Designing a minibinder against an ArsR family regulator from Halopelagius

A phenylalanine on one of the target's helices offers its ring to several side chains of the starting binder, amid a largely hydrophobic patch edged with charged residues. The target is an ArsR family transcriptional regulator from Halopelagius, possibly just one domain of it.

Target sequence: MNSGSSQPVDERFTAFADASRRTILSTLCERSSGDGAPAVSIETLTTELASDGGRDDPDGRADGGRVPGGRSPSADAKVELVHVHLPALERAGLAERDDGRVRLVEDPAVVERGLELAETFR

Starting minibinder, 69 residues: SSKDRVKKALKAAKEWLKELYKGNKKADKVIDEEVEEVIEAVKDVDDITNEELLAILQQFIKRVAKKVR

Every structure and every effect on binding described here is computed, not measured.

That phenylalanine is target F13. The binder's helix 3 covers it and target F121, while helix 1 lies along target V110, R113 and L117. Each mutant is made from, and compared with, the best design so far, called the template. Mutations always refer to the binder.

Q: What does W16F, in helix 1, do?

A: The predicted effect is negative. The tryptophan spans target V9, R12, F13, V110, R113, G114 and L117. Phenylalanine gives up the first three and adds only the target's own F16, so the smaller ring probably fills this space less well. The template keeps W16.

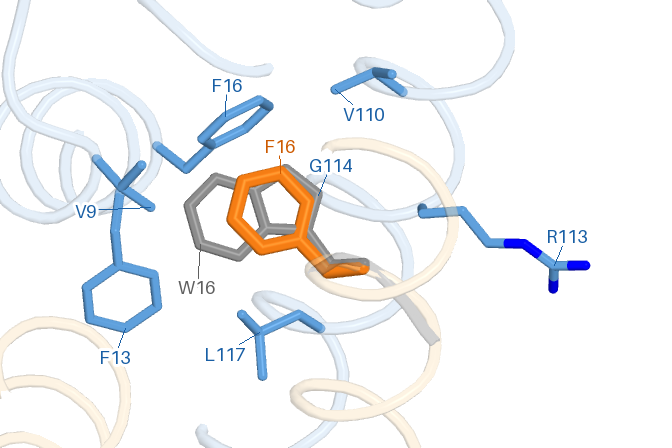
W16F near target V9, F13, F16 and L117, with the old side chain gray, the new one orange and target residues blue. The close-ups each come from a single predicted structure, whose polar contacts are dashed; the text follows the consensus of the predictions, so the two can differ.

Q: How does L20N, one turn further along, fare?

A: It comes out ahead in the prediction and becomes the template. Leucine lies against target V9 and V110; asparagine keeps V9 and hydrogen-bonds to target R12. Binder L17 and Y21 now reach V9 too, and binder E19 is no longer close to the like-charged target D107. The new polar bond and the shifted fit may both contribute.

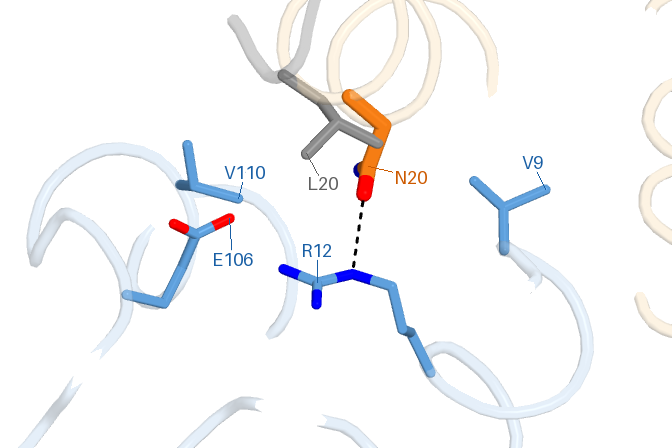
L20N with target V9, R12, E106 and V110.

Q: What happens with E15Q and N20D together, both in helix 1?

A: Predicted affinity falls sharply, and the pair is dropped. In the template, E15 grazes target R113 and N20 bonds to target R12. Aspartate might seem a natural partner for arginine, but the mutant cannot be placed reliably on the target, and neither mutation can be singled out.

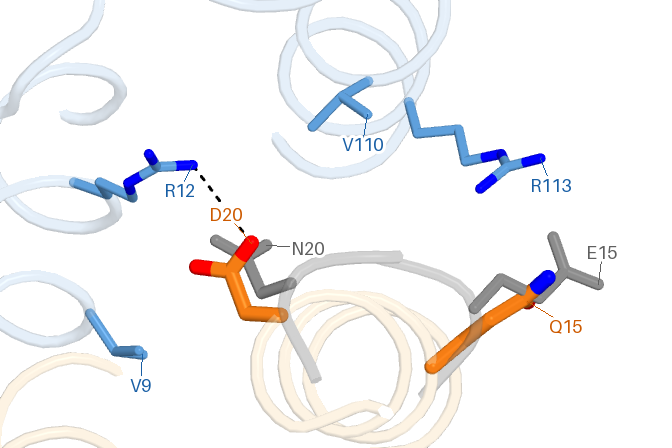
N20D and E15Q with target V9, R12, V110 and R113.

Q: What about L17M, in helix 1?

A: It is predicted to be very harmful, so L17 stays. Both side chains touch target V9. Elsewhere, binder R5 loses a hydrogen bond to the backbone of target T120, binder N50 gains one to that of target F121, and binder E19 nears target D107 again. These shifts do not clearly explain so large a loss.

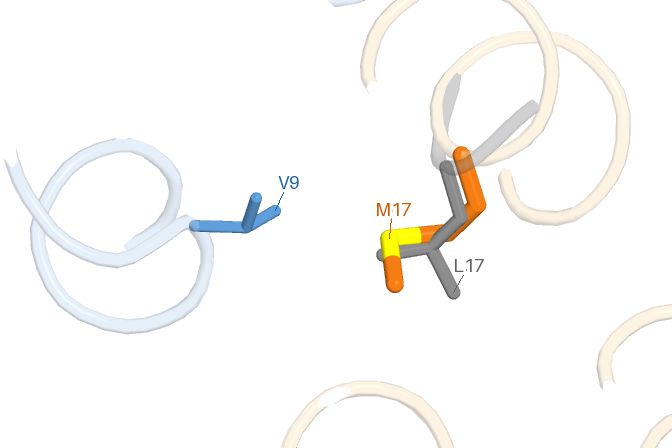
L17M beside target V9.

Q: Does K62R, in helix 3, matter?

A: It is predicted to be harmless but no help, and is not kept. Lysine and arginine both only brush target D10, so one peripheral positive charge appears to serve as well as the other.

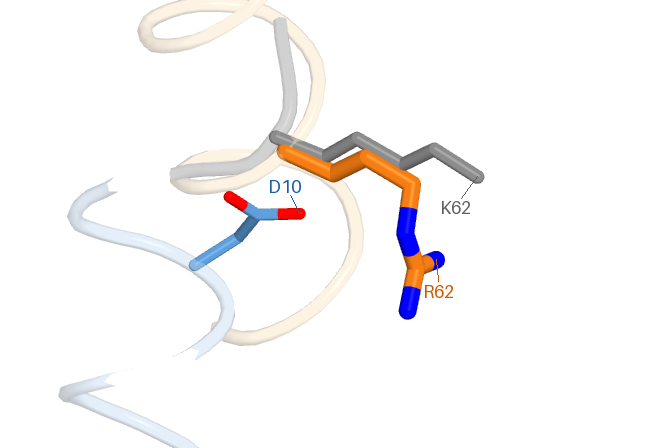
K62R beside target D10.

Q: How do W16R and L17M fare as a pair?

A: The mutant comes out far behind in the prediction and is discarded. It has no dependable binding mode to replace the broad contacts of W16 and the contact of L17 with target V9. Arginine could clash in charge with target R12 and R113, but L17M is very costly alone, so the share due to W16R is unknown.

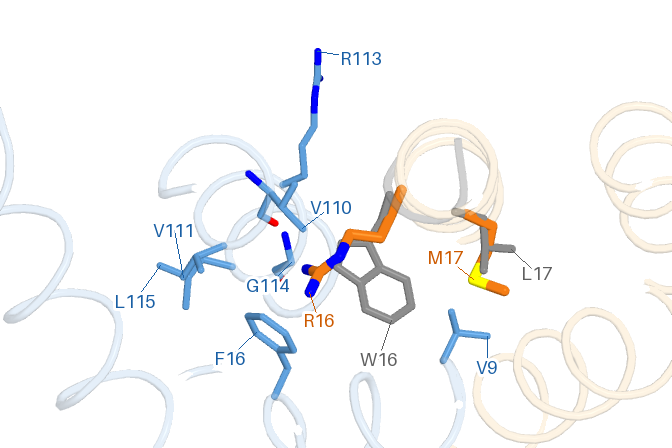
W16R and L17M laid onto the template's pose, with target V9, F16, V110 and R113.

Q: What does W16F do alongside L54F, in helix 3?

A: Predicted affinity rises, and this mutant becomes the template. Position 16 lets go of target V9 and F13 but holds target R12, F16, R113, G114 and L117. At position 54, phenylalanine keeps leucine's contacts with target F13 and F121 and reaches target A17 as well.

A larger ring between two target aromatics is a plausible source of the gain. However, L54F is not tested alone, and the earlier W16F mutant lacked N20, so the credit belongs to the pair.

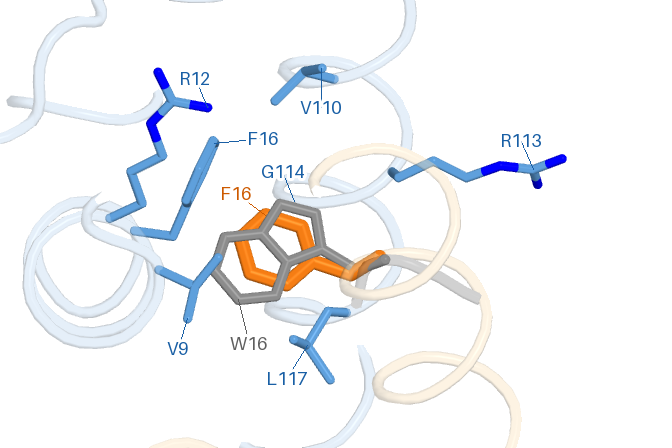
W16F with target R12, F16, R113, G114 and L117.

Q: What follows from F16E?

A: The predicted effect is strongly negative, and the phenylalanine stays. No trustworthy complex emerges for the mutant. Although target R12 and R113 are nearby, the ring also covers target F16, G114 and L117, where burying a carboxylate would probably be costly.

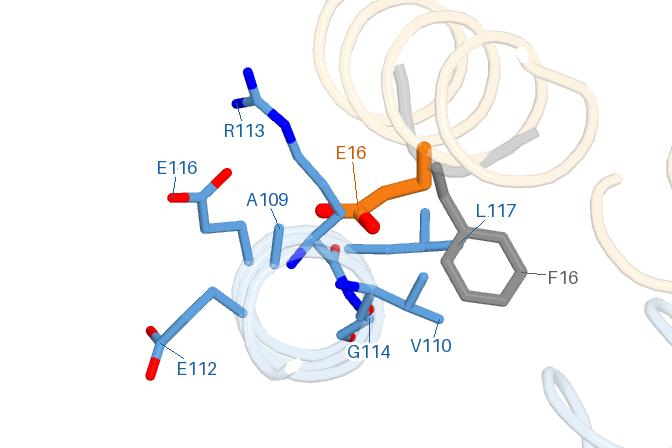
F16E laid onto the template's pose, with target V110, R113, G114 and L117.

Q: What about R5L and R69H, near opposite ends of the binder?

A: Predicted affinity holds about steady, and the template stands. R5 skims target T120 and F121, and R69 skims target S6. Neither replacement keeps a consistent contact, which suggests that these fringe interactions add little.

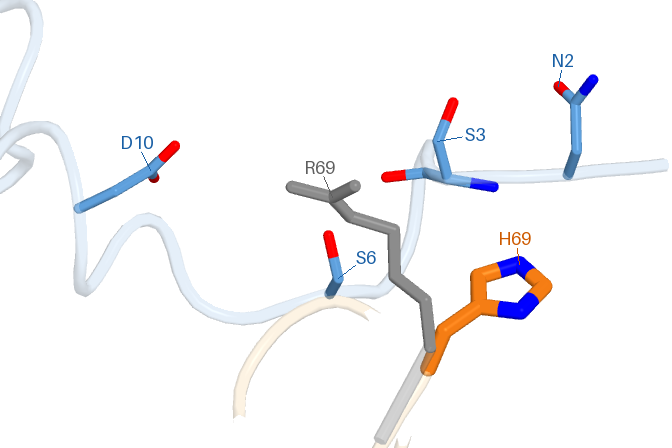
R69H with target N2, S3, S6 and D10.

Q: How does K8T in helix 1 fare with Q58M in helix 3?

A: The pair is predicted to be harmless, with no gain to carry forward. Position 8 hardly meets target T120 either way. Methionine 58 stays on target F13 and trades glutamine's hydrogen bond to target T14 for a nonpolar contact, perhaps an even exchange.

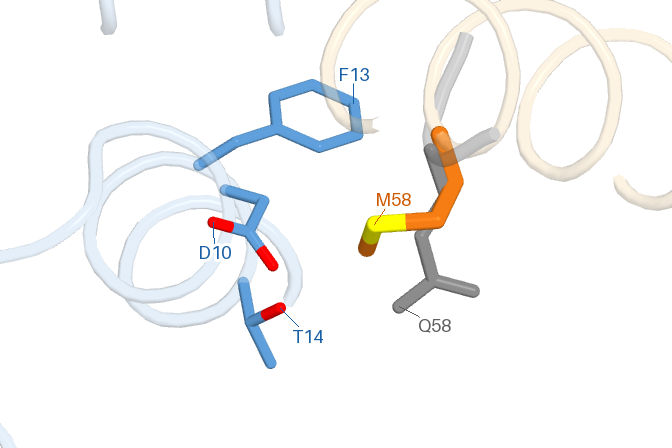
Q58M with target D10, F13 and T14.

Q: What does L17Y do?

A: Predicted affinity drops steeply, so leucine remains. Leucine rests against target V9, whereas the tyrosine mutant finds no convincing position on the target. With methionine also faring badly, this spot may need leucine's particular shape, either against V9 or within the binder's own fold.

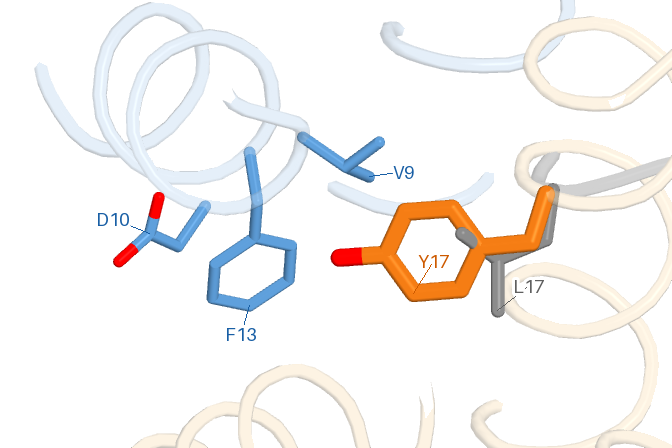
L17Y with target V9, D10 and F13.

Q: What comes of reversing a charge with E15K?

A: The predicted effect is neutral, and E15 is retained. Glutamate lies against target R113 and lysine only grazes it, while binder R5 regains its bond to the backbone of target T120. The negative charge seems dispensable, which casts some suspicion on N20D in the earlier pair.

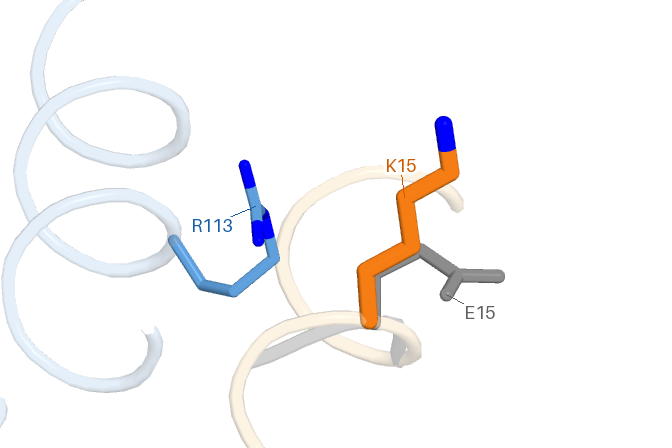
E15K beside target R113.

Q: What happens with A12W and E15L, both in helix 1?

A: The prediction puts this mutant far behind, and it is set aside. The template's A12 touches target L117 and its E15 touches target R113, but the mutant's placement is too uncertain to read. Since position 15 tolerates lysine, crowding by tryptophan is the likelier cause, though it is not isolated.

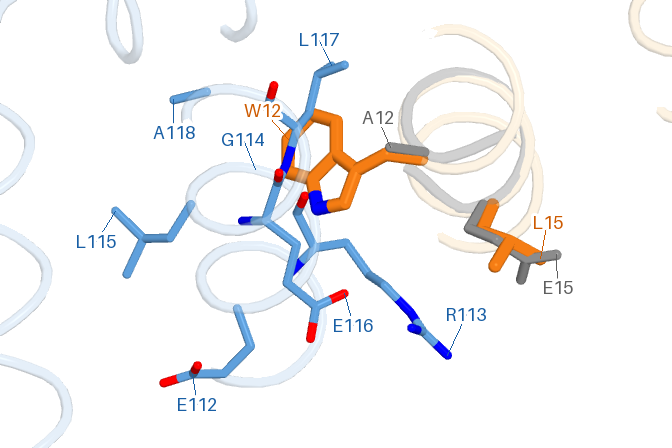
A12W and E15L laid onto the template's pose, with target R113, G114, E116 and L117.

Q: How about E19M in helix 1 with N50R in helix 3?

A: Together they are predicted to be harmful, and neither is kept. Methionine preserves the contacts with target A109, V110 and R113 and removes the like-charge pairing with target D107. Arginine 50, however, leaves target F121 for target R122, another positive side chain, and binder F16 loses target R12. Those changes may outweigh any relief at position 19.

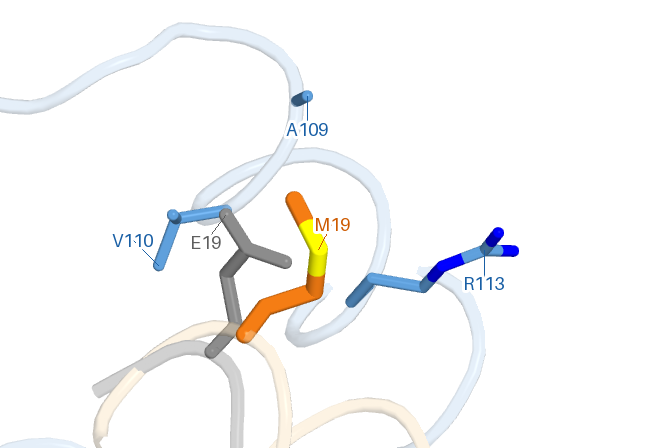
E19M with target A109, V110 and R113.

Q: Does I61V, in helix 3, make a difference?

A: It comes out level in the prediction, so I61 stays. Valine is one carbon smaller yet still meets target V9, D10 and F13, so either branched side chain seems adequate.

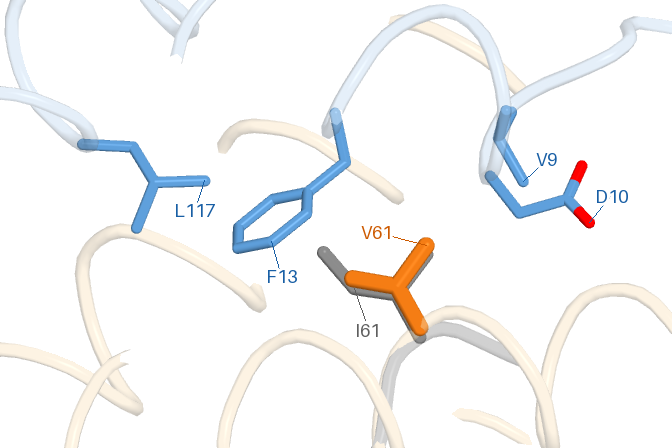
I61V with target V9, D10, F13 and L117.

Q: What do A12R and F16L do together?

A: Their predicted effect is heavily negative, and the template is unchanged. No credible docking results. The pair puts a long, charged side chain where alanine meets target L117 and removes the ring lying between target R12 and R113; either could be responsible.

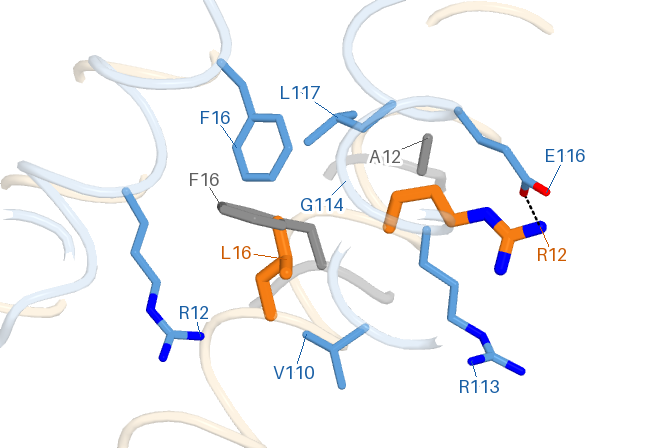
F16L and A12R with target R12, F16, R113 and L117.

Q: What about the helix 3 neighbours L57V and Q58E?

A: Predicted affinity falls, and both are left out. Valine still touches target F13 and F121, though perhaps less snugly. Glutamate stays on target F13 but loses the hydrogen bond to target T14. The Q58M mutant loses that bond at no net cost, so the new charge or the shorter residue 57 may matter more.

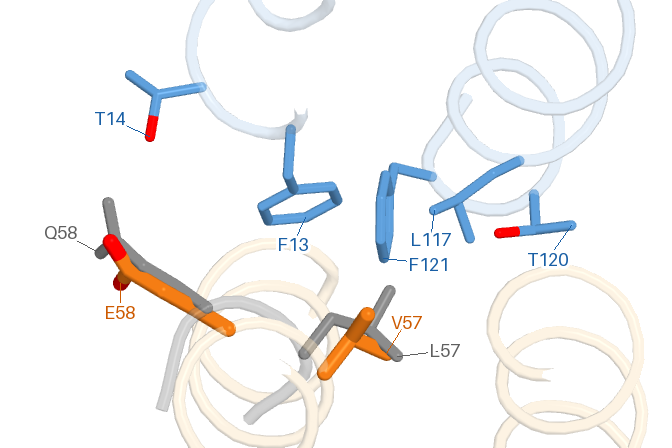
L57V and Q58E with target F13, T14, L117 and F121.

Q: How does R5H in helix 1 fare with A65W in helix 3?

A: This mutant comes out behind in the prediction and is not adopted. Histidine turns a glancing contact with target T120 into a closer one with a backbone hydrogen bond. Tryptophan meets target P8, whereas alanine skims target V9, and binder F16 trades target R12 for V9. The bulky ring may nudge the binder aside, but the contacts do not settle the cause.

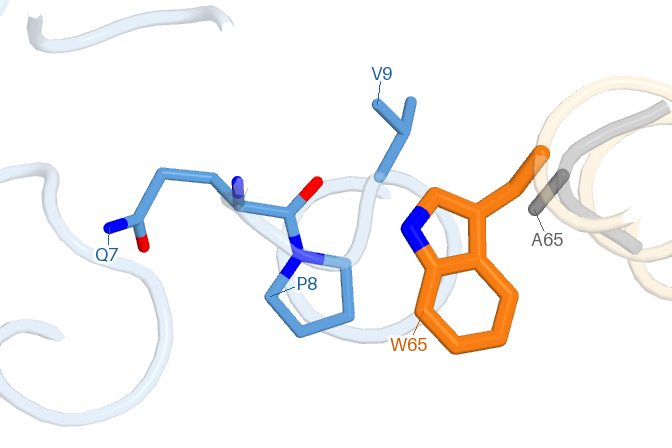
A65W with target Q7, P8 and V9.

The best design overall carries L20N, W16F and L54F. It comes out far ahead of the start in the prediction, with a confidently modelled interface.

Final sequence: SSKDRVKKALKAAKEFLKENYKGNKKADKVIDEEVEEVIEAVKDVDDITNEELFAILQQFIKRVAKKVR

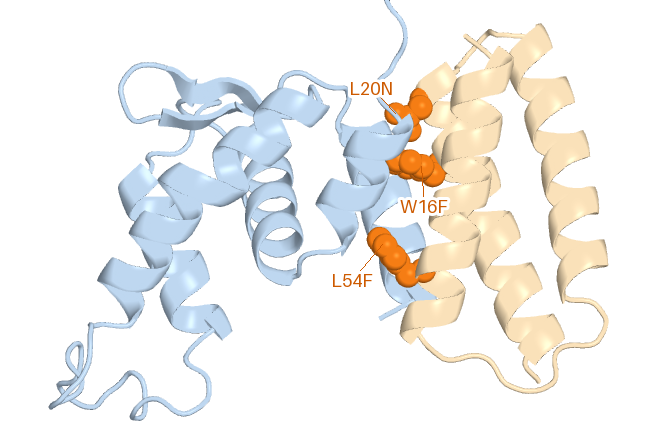
The final complex, with the target pale blue, the binder pale orange and side chains that differ from the start as orange spheres.

The predictions favor a hydrophobic cover for target F13 and F121, built from binder L53, F54, L57 and isoleucine or valine at 61. In helix 1 they favor an aromatic ring at 16 against target R113, G114 and L117, with phenylalanine coming out ahead only in a design that also has N20 and F54. They also favor leucine at 17 against target V9, a neutral asparagine at 20 to bond with target R12 and, less certainly, a small residue at 12 facing target L117.

Binder positions 8, 15, 62 and 69 look more forgiving. The predictions argue against charge at 16 and against methionine or tyrosine at 17. On the weaker evidence of paired mutations, they also discourage bulk at 12 or 65, acids at 20 or 58, a shorter side chain at 57 and arginine at 50.